Q: The target is the phosphocarrier protein HPr from Clostridiaceae bacterium: MNRIIVTLNNSTGLHARPATLVVKEASKFKSKITIKKGEKSSDSKRIMEVLALDAQKGDTLEIIADGPDETEALKALKELIENNFNE

The starting minibinder is: SKEQAKAVIDQLVKVAEEKGDPDLKLFIQLLWADISEAYVPKMIRLYYETLAEFLKELAGPDADLDAVADKYAAKLVKIFLKYKPADEEIAANN

A: All structures and effects on binding described here are computed predictions, not laboratory measurements.

Q: The first mutant combines L30S and D70N. Binder Leu30 touches the target's Thr20, Val23 and Ile47, while Asp70 hydrogen-bonds to His15 and the Ala16 backbone. What happens?

A: Predicted binding is about the same, so the starting design stays. Ser30 reaches only Ile47, and binder Tyr47 picks up the target's Met48. Asn70 loses the hydrogen bond to His15 but keeps the backbone one, which needs no charge.

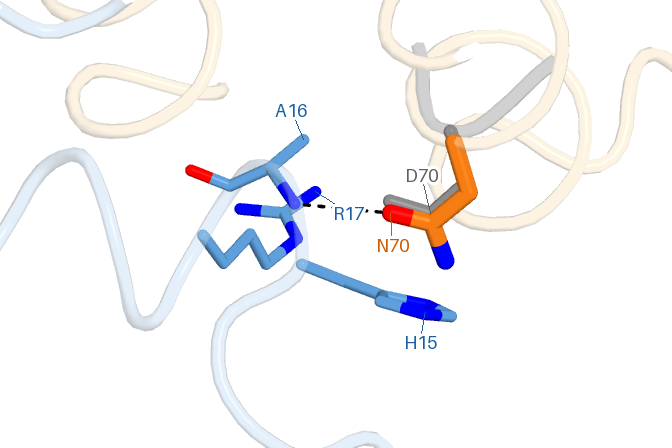
D70N beside the target's His15, Ala16 and Arg17, with the old side chain gray, the new one orange and target residues blue. In every panel, a dashed line is a polar contact in that particular model; only those that persist from model to model count as bonds in the text.

Q: What about F27N with V77R? Phe27 lies against the target's Ala16, Thr20 and Ile47, and Val77 against Met48, Leu51 and Ala52.

A: This is a far poorer predicted binder. Asn27 hydrogen-bonds to Thr20 but leaves Ala16 and Ile47. Arg77 leaves Met48 and forms a salt bridge with the target's Asp54. The new polar bonds probably cannot repay the lost hydrophobic packing.

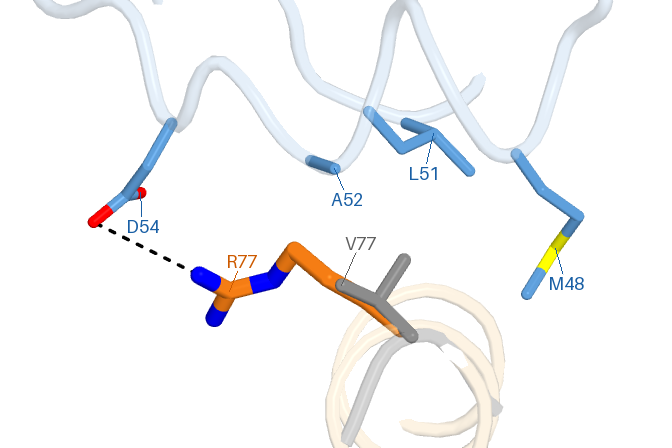
V77R with the target's Met48, Leu51, Ala52 and Asp54.

Q: Suppose D70N is paired with D21N, where Asp21, in a binder loop, forms a salt bridge with the target's Arg17?

A: The prediction hardly moves, and the starting design remains. Asn70 behaves as before, and both Asn21 and binder Asp66 let go of Arg17. Those salt bridges appear dispensable, perhaps because water competes for the charges.

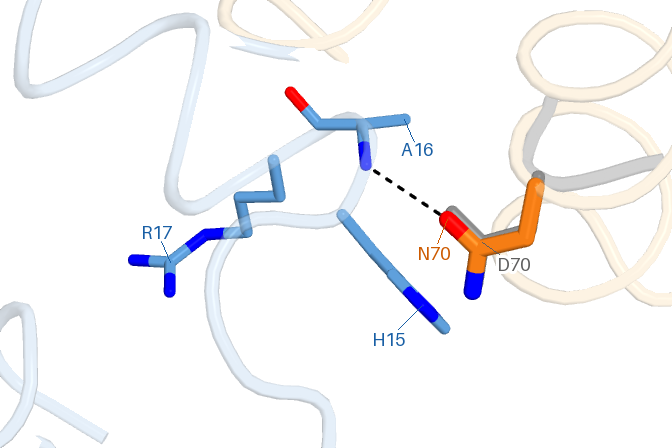
D70N near the target's His15, Ala16 and Arg17.

Q: How do F27L and L30I fare, at two positions that share the target's Thr20 and Ile47?

A: They come out behind in the prediction. Leu27 no longer reaches the target's Ala16, Ile30 loses Thr20, and binder Ala73 parts from Leu51. Both replacements are hydrophobic, so shape seems to matter too.

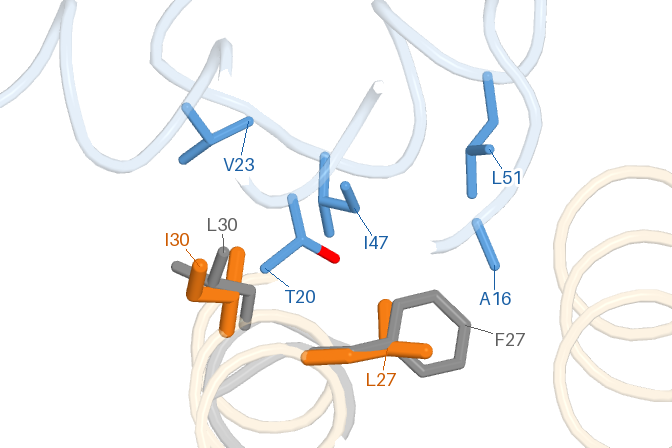
F27L and L30I with the target's Ala16, Thr20, Val23, Ile47 and Leu51.

Q: Next come D34Q and K42E. Asp34 forms a salt bridge with the target's Arg46, touches Met48 and hydrogen-bonds to the backbone of Ile47 and Met48. Lys42 has no lasting contact.

A: The pair is predicted to strengthen binding, and this becomes the best design so far. Gln34 gives up the salt bridge but rests against Arg46 and keeps the backbone bonds, while binder Tyr47 gains Met48. A neutral amide may be easier to bury here than a carboxylate. Glu42 makes no contact, though it could contribute indirectly.

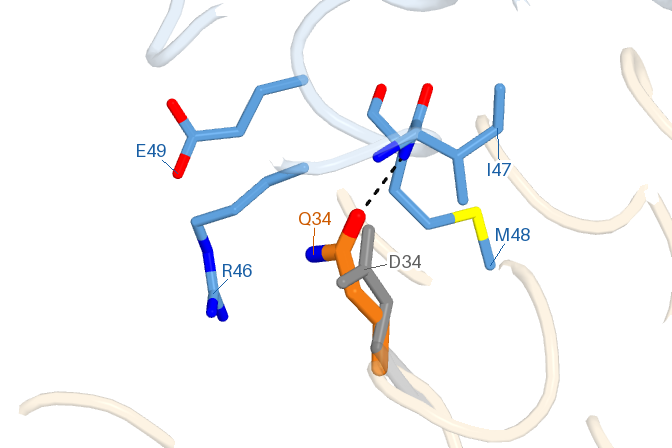
D34Q with the target's Arg46, Ile47, Met48 and Glu49.

Q: On that design, what do Q34A and A73L do? Gln34 holds those backbone bonds, and Ala73 touches the target's Leu51.

A: They are expected to hurt greatly. Ala34 cannot make side-chain hydrogen bonds and only grazes Ile47 and Met48. Leu73 adds the target's Ala16, but binder Tyr47 and Leu76 lose Met48. Missing bonds, crowding at position 73, or both could be responsible.

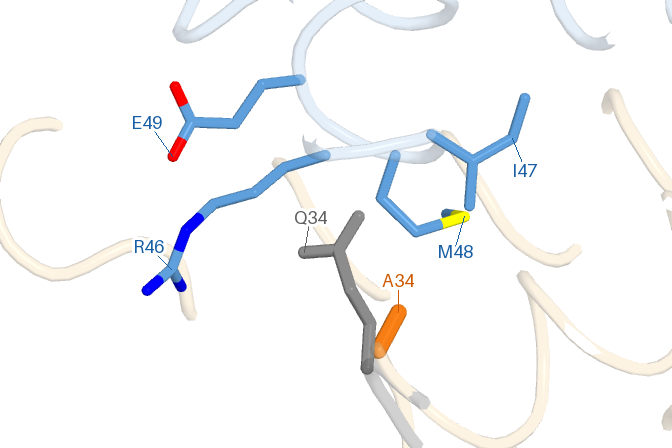
Q34A with the target's Arg46, Ile47, Met48 and Glu49.

Q: And A73F with L76D, where Ala73 meets the target's Leu51 and Leu76 meets Met48?

A: The mutant falls far behind in the prediction, with no reliable placement on the target, so its contacts cannot be read. Plausibly the ring is too large for the alanine's space, or the aspartate's charge is unwelcome beside methionine.

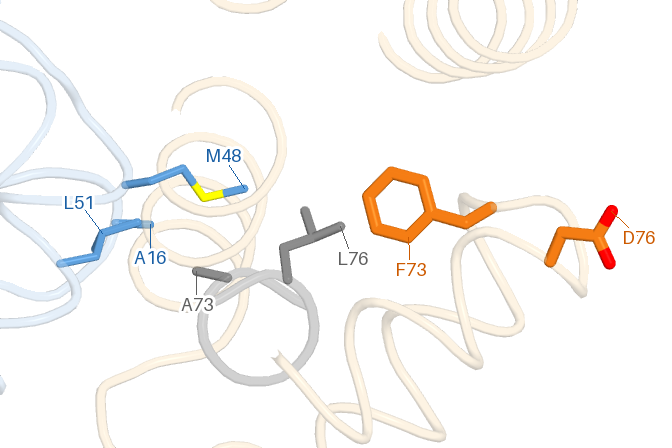
A73F and L76D, laid onto the earlier design's pose, with the target's Ala16, Met48 and Leu51.

Q: Another mutant carries L24Y and Q34D. Binder Leu24 only brushes the target's Arg17, and Gln34 sits against Arg46 and Met48, bonded to the backbone.

A: It is a much poorer predicted binder. Tyr24 leans on Arg17, and Asp34 regains the Arg46 salt bridge with its backbone bonds intact, but binder Tyr47 loses Met48. That fits a preference for glutamine at 34, although the bulky tyrosine at 24 may share the blame.

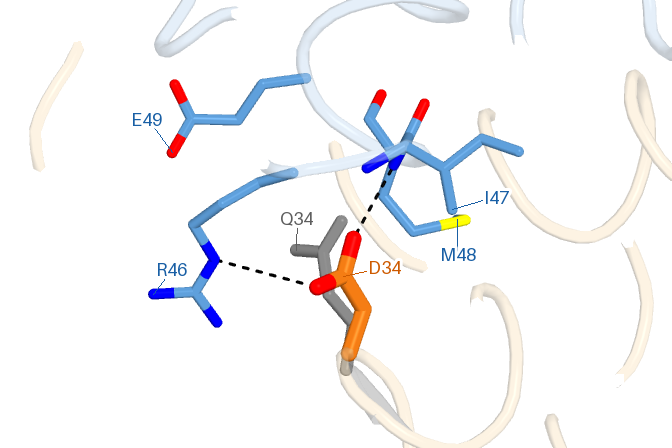
Q34D with the target's Arg46, Ile47, Met48 and Glu49.

Q: What about P85K and I90L, in the binder's fourth helix? Neither Pro85 nor Ile90 keeps contact with the target.

A: This mutant comes out ahead in the prediction and becomes the best design so far, with D34Q and K42E retained. Neither new residue engages the target, so contacts do not explain the gain. Removing a proline may steady the helix.

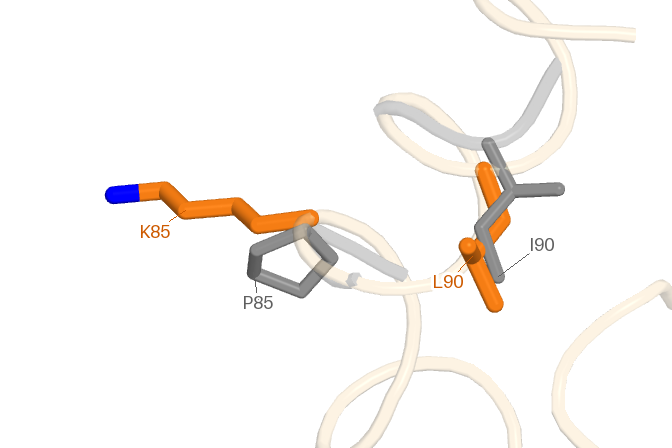
P85K and I90L, with no target residue near enough to be drawn.

Q: Binder Asp23 and Asp66 both form salt bridges with the target's Arg17. What follows from D23M and D66Q?

A: Predicted binding is essentially level, so neither is kept. Met23 settles against the target's Thr20 and Leu21, Gln66 scarcely reaches Arg17, and binder Asp21 loses its bridge too. Either these bridges add little, or the methionine's packing makes up for them.

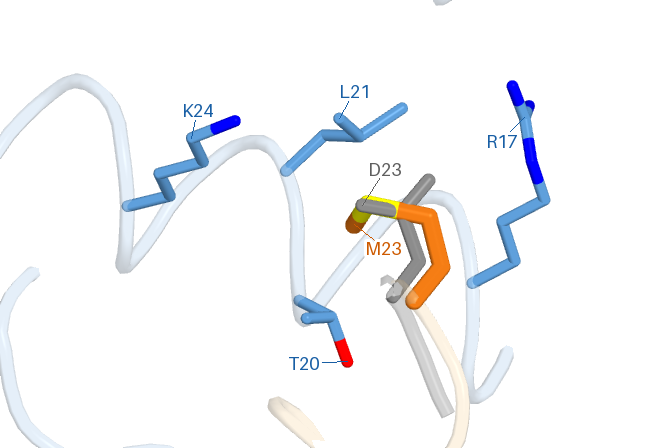
D23M with the target's Arg17, Thr20, Leu21 and Lys24.

Q: Take D21T with F27R. Asp21 pairs with the target's Arg17, and Phe27 covers Ala16, Thr20 and Ile47.

A: These are predicted to weaken binding. Thr21 makes no lasting contact, Arg27 keeps only Ala16, and binder Asp70 loses the target's His15 and Ala16. Since the Asp21 bridge has seemed dispensable, the likelier cause is a charge replacing the ring on a largely nonpolar patch.

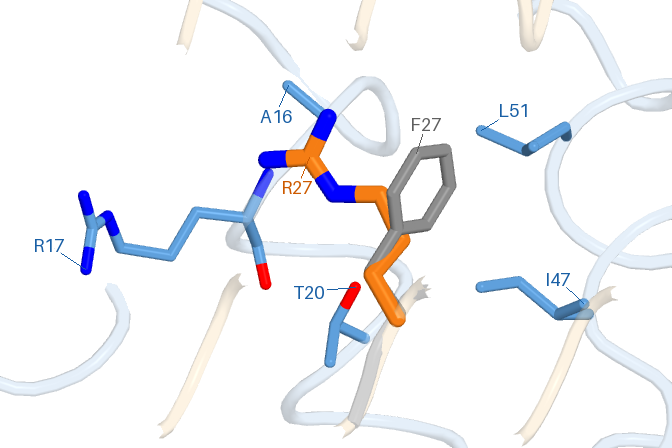
F27R with the target's Ala16, Arg17, Thr20, Ile47 and Leu51.

Q: In the best design so far, Leu31 touches the target's Met48 and Leu81 touches Ala52. What do L31G and L81A do?

A: They give a poorer predicted binder. Gly31 hardly meets the target, Ala81 loses Ala52, and binder Tyr47 comes off Met48. Both mutations remove hydrophobic surface, and glycine may also loosen the helix.

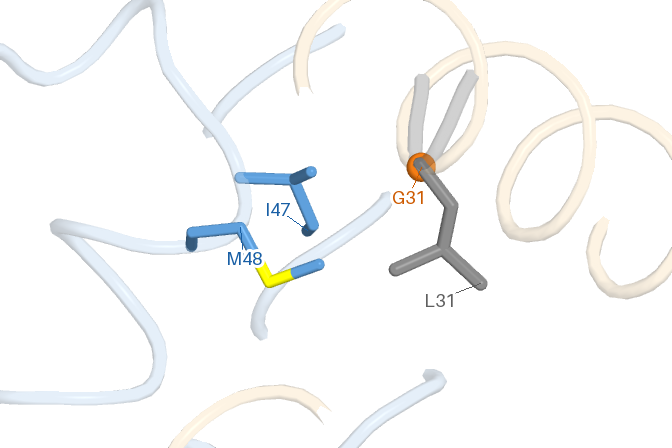
L31G with the target's Ile47 and Met48.

Q: How about D70I and V77F? Asp70 bonds to the target's His15 and the Ala16 backbone, while Val77 now touches Leu51 and Ala52.

A: The pair is expected to hurt badly. Ile70 still touches His15 but makes neither hydrogen bond. Phe77, despite its size, only skims Met48 and Leu51, and binder Ala73 loses Leu51. The ring may hold the helix away from the target, compounding the lost bonds.

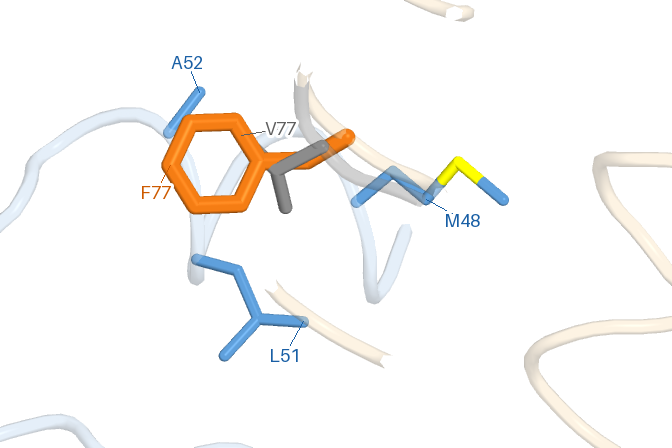
V77F with the target's Met48, Leu51 and Ala52.

Q: Consider L26F with E37P. Leu26 rests on the target's Thr20 and Lys24, and Glu37 forms a salt bridge with Arg46.

A: This comes out behind in the prediction. Phe26 keeps the same partners, but Pro37 loses the bridge. Binder Gln34 shifts from the target's Met48 toward Lys45 and Arg46, and Leu30 leaves Thr20. Proline may be distorting the helix that carries them.

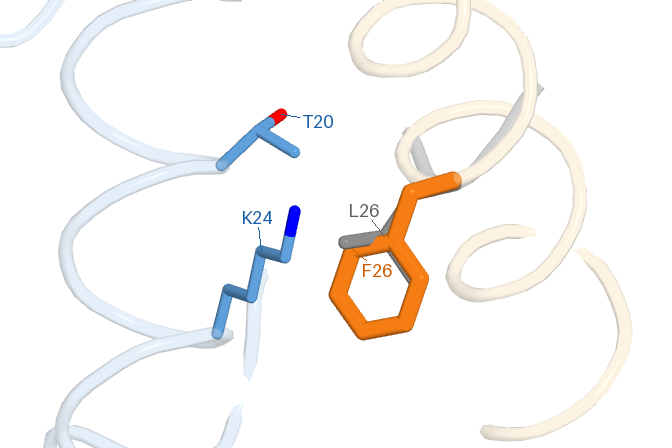
L26F with the target's Thr20 and Lys24.

Q: What if D70N accompanies L76I? Asp70 bonds to the target's His15 and Ala16, and Leu76 touches Met48.

A: Predicted binding is about unchanged, and the best design so far stays. Ile76 still meets Met48, and Asn70 again touches His15 and keeps the Ala16 backbone bond. Both seem to preserve the chemistry that counts.

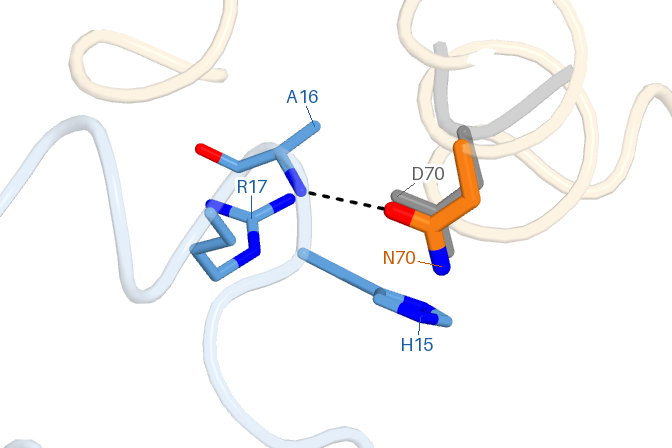
D70N alongside the target's His15, Ala16 and Arg17.

Q: And E37H with D70E, where Glu37 pairs with the target's Arg46 and Asp70 bonds to His15 and Ala16?

A: They are predicted to weaken binding. His37 loses Arg46, and Glu70 touches His15 without either hydrogen bond. Binder Asp23, Ala73 and Leu76 also lose their partners. Glutamate may be too long for this spot, though the missing Arg46 bridge could matter as well.

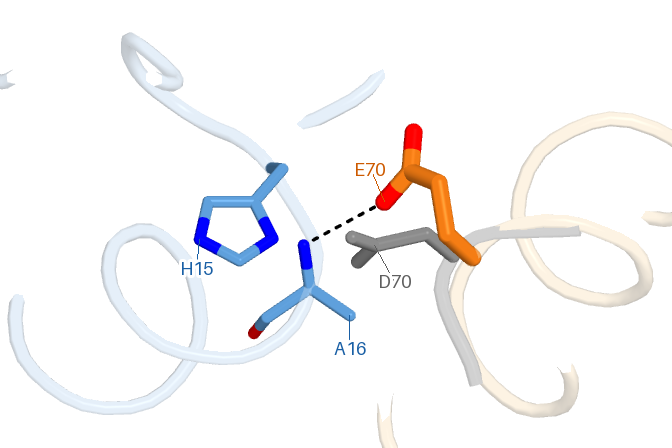
D70E with the target's His15 and Ala16.

Q: Which design is best overall?

A: The one carrying D34Q, K42E, P85K and I90L. It is a far better predicted binder than the start, with a confidently modelled interface.

Its sequence is: SKEQAKAVIDQLVKVAEEKGDPDLKLFIQLLWAQISEAYVPEMIRLYYETLAEFLKELAGPDADLDAVADKYAAKLVKIFLKYKKADEELAANN

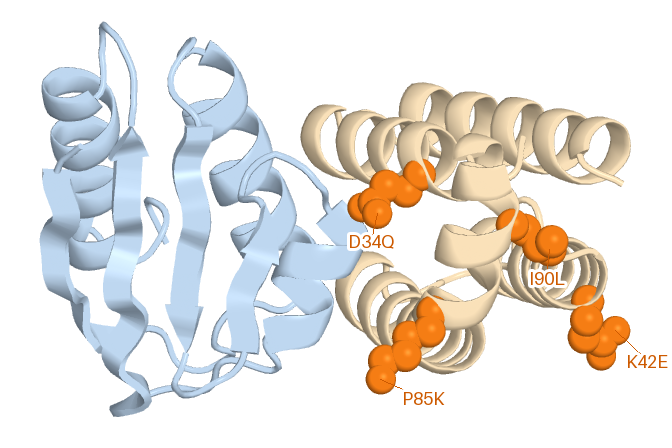
The whole final complex, with the target pale blue, the binder pale orange and side chains that differ from the start as orange spheres.

Q: What does this target want from a binder?

A: With mutations made in pairs, individual roles remain inferences, but the predictions favor well-fitted hydrophobic packing. Binder Phe27 covers the target's Ala16, Thr20 and Ile47, flanked by Leu26 and Leu30, although serine at 30 is tolerated. Binder Leu31, Tyr47, Phe80 and leucine or isoleucine at 76 surround the target's Met48. Small Ala73 and Val77, together with Leu81, meet its Leu51 and Ala52.

They also favor hydrogen bonds to the target's backbone, from glutamine at 34 to Ile47 and Met48, and from aspartate or asparagine at 70 to Ala16. Glu37 looks worth keeping opposite Arg46, whereas the salt bridges to Arg17 appear negotiable. Away from the interface, the favored design has Glu42, Lys85 and Leu90.

The predictions argue against replacing Phe27, enlarging 73 or 77, putting charges on the hydrophobic patch, trimming away its packing, and placing glycine or proline in the binding helices.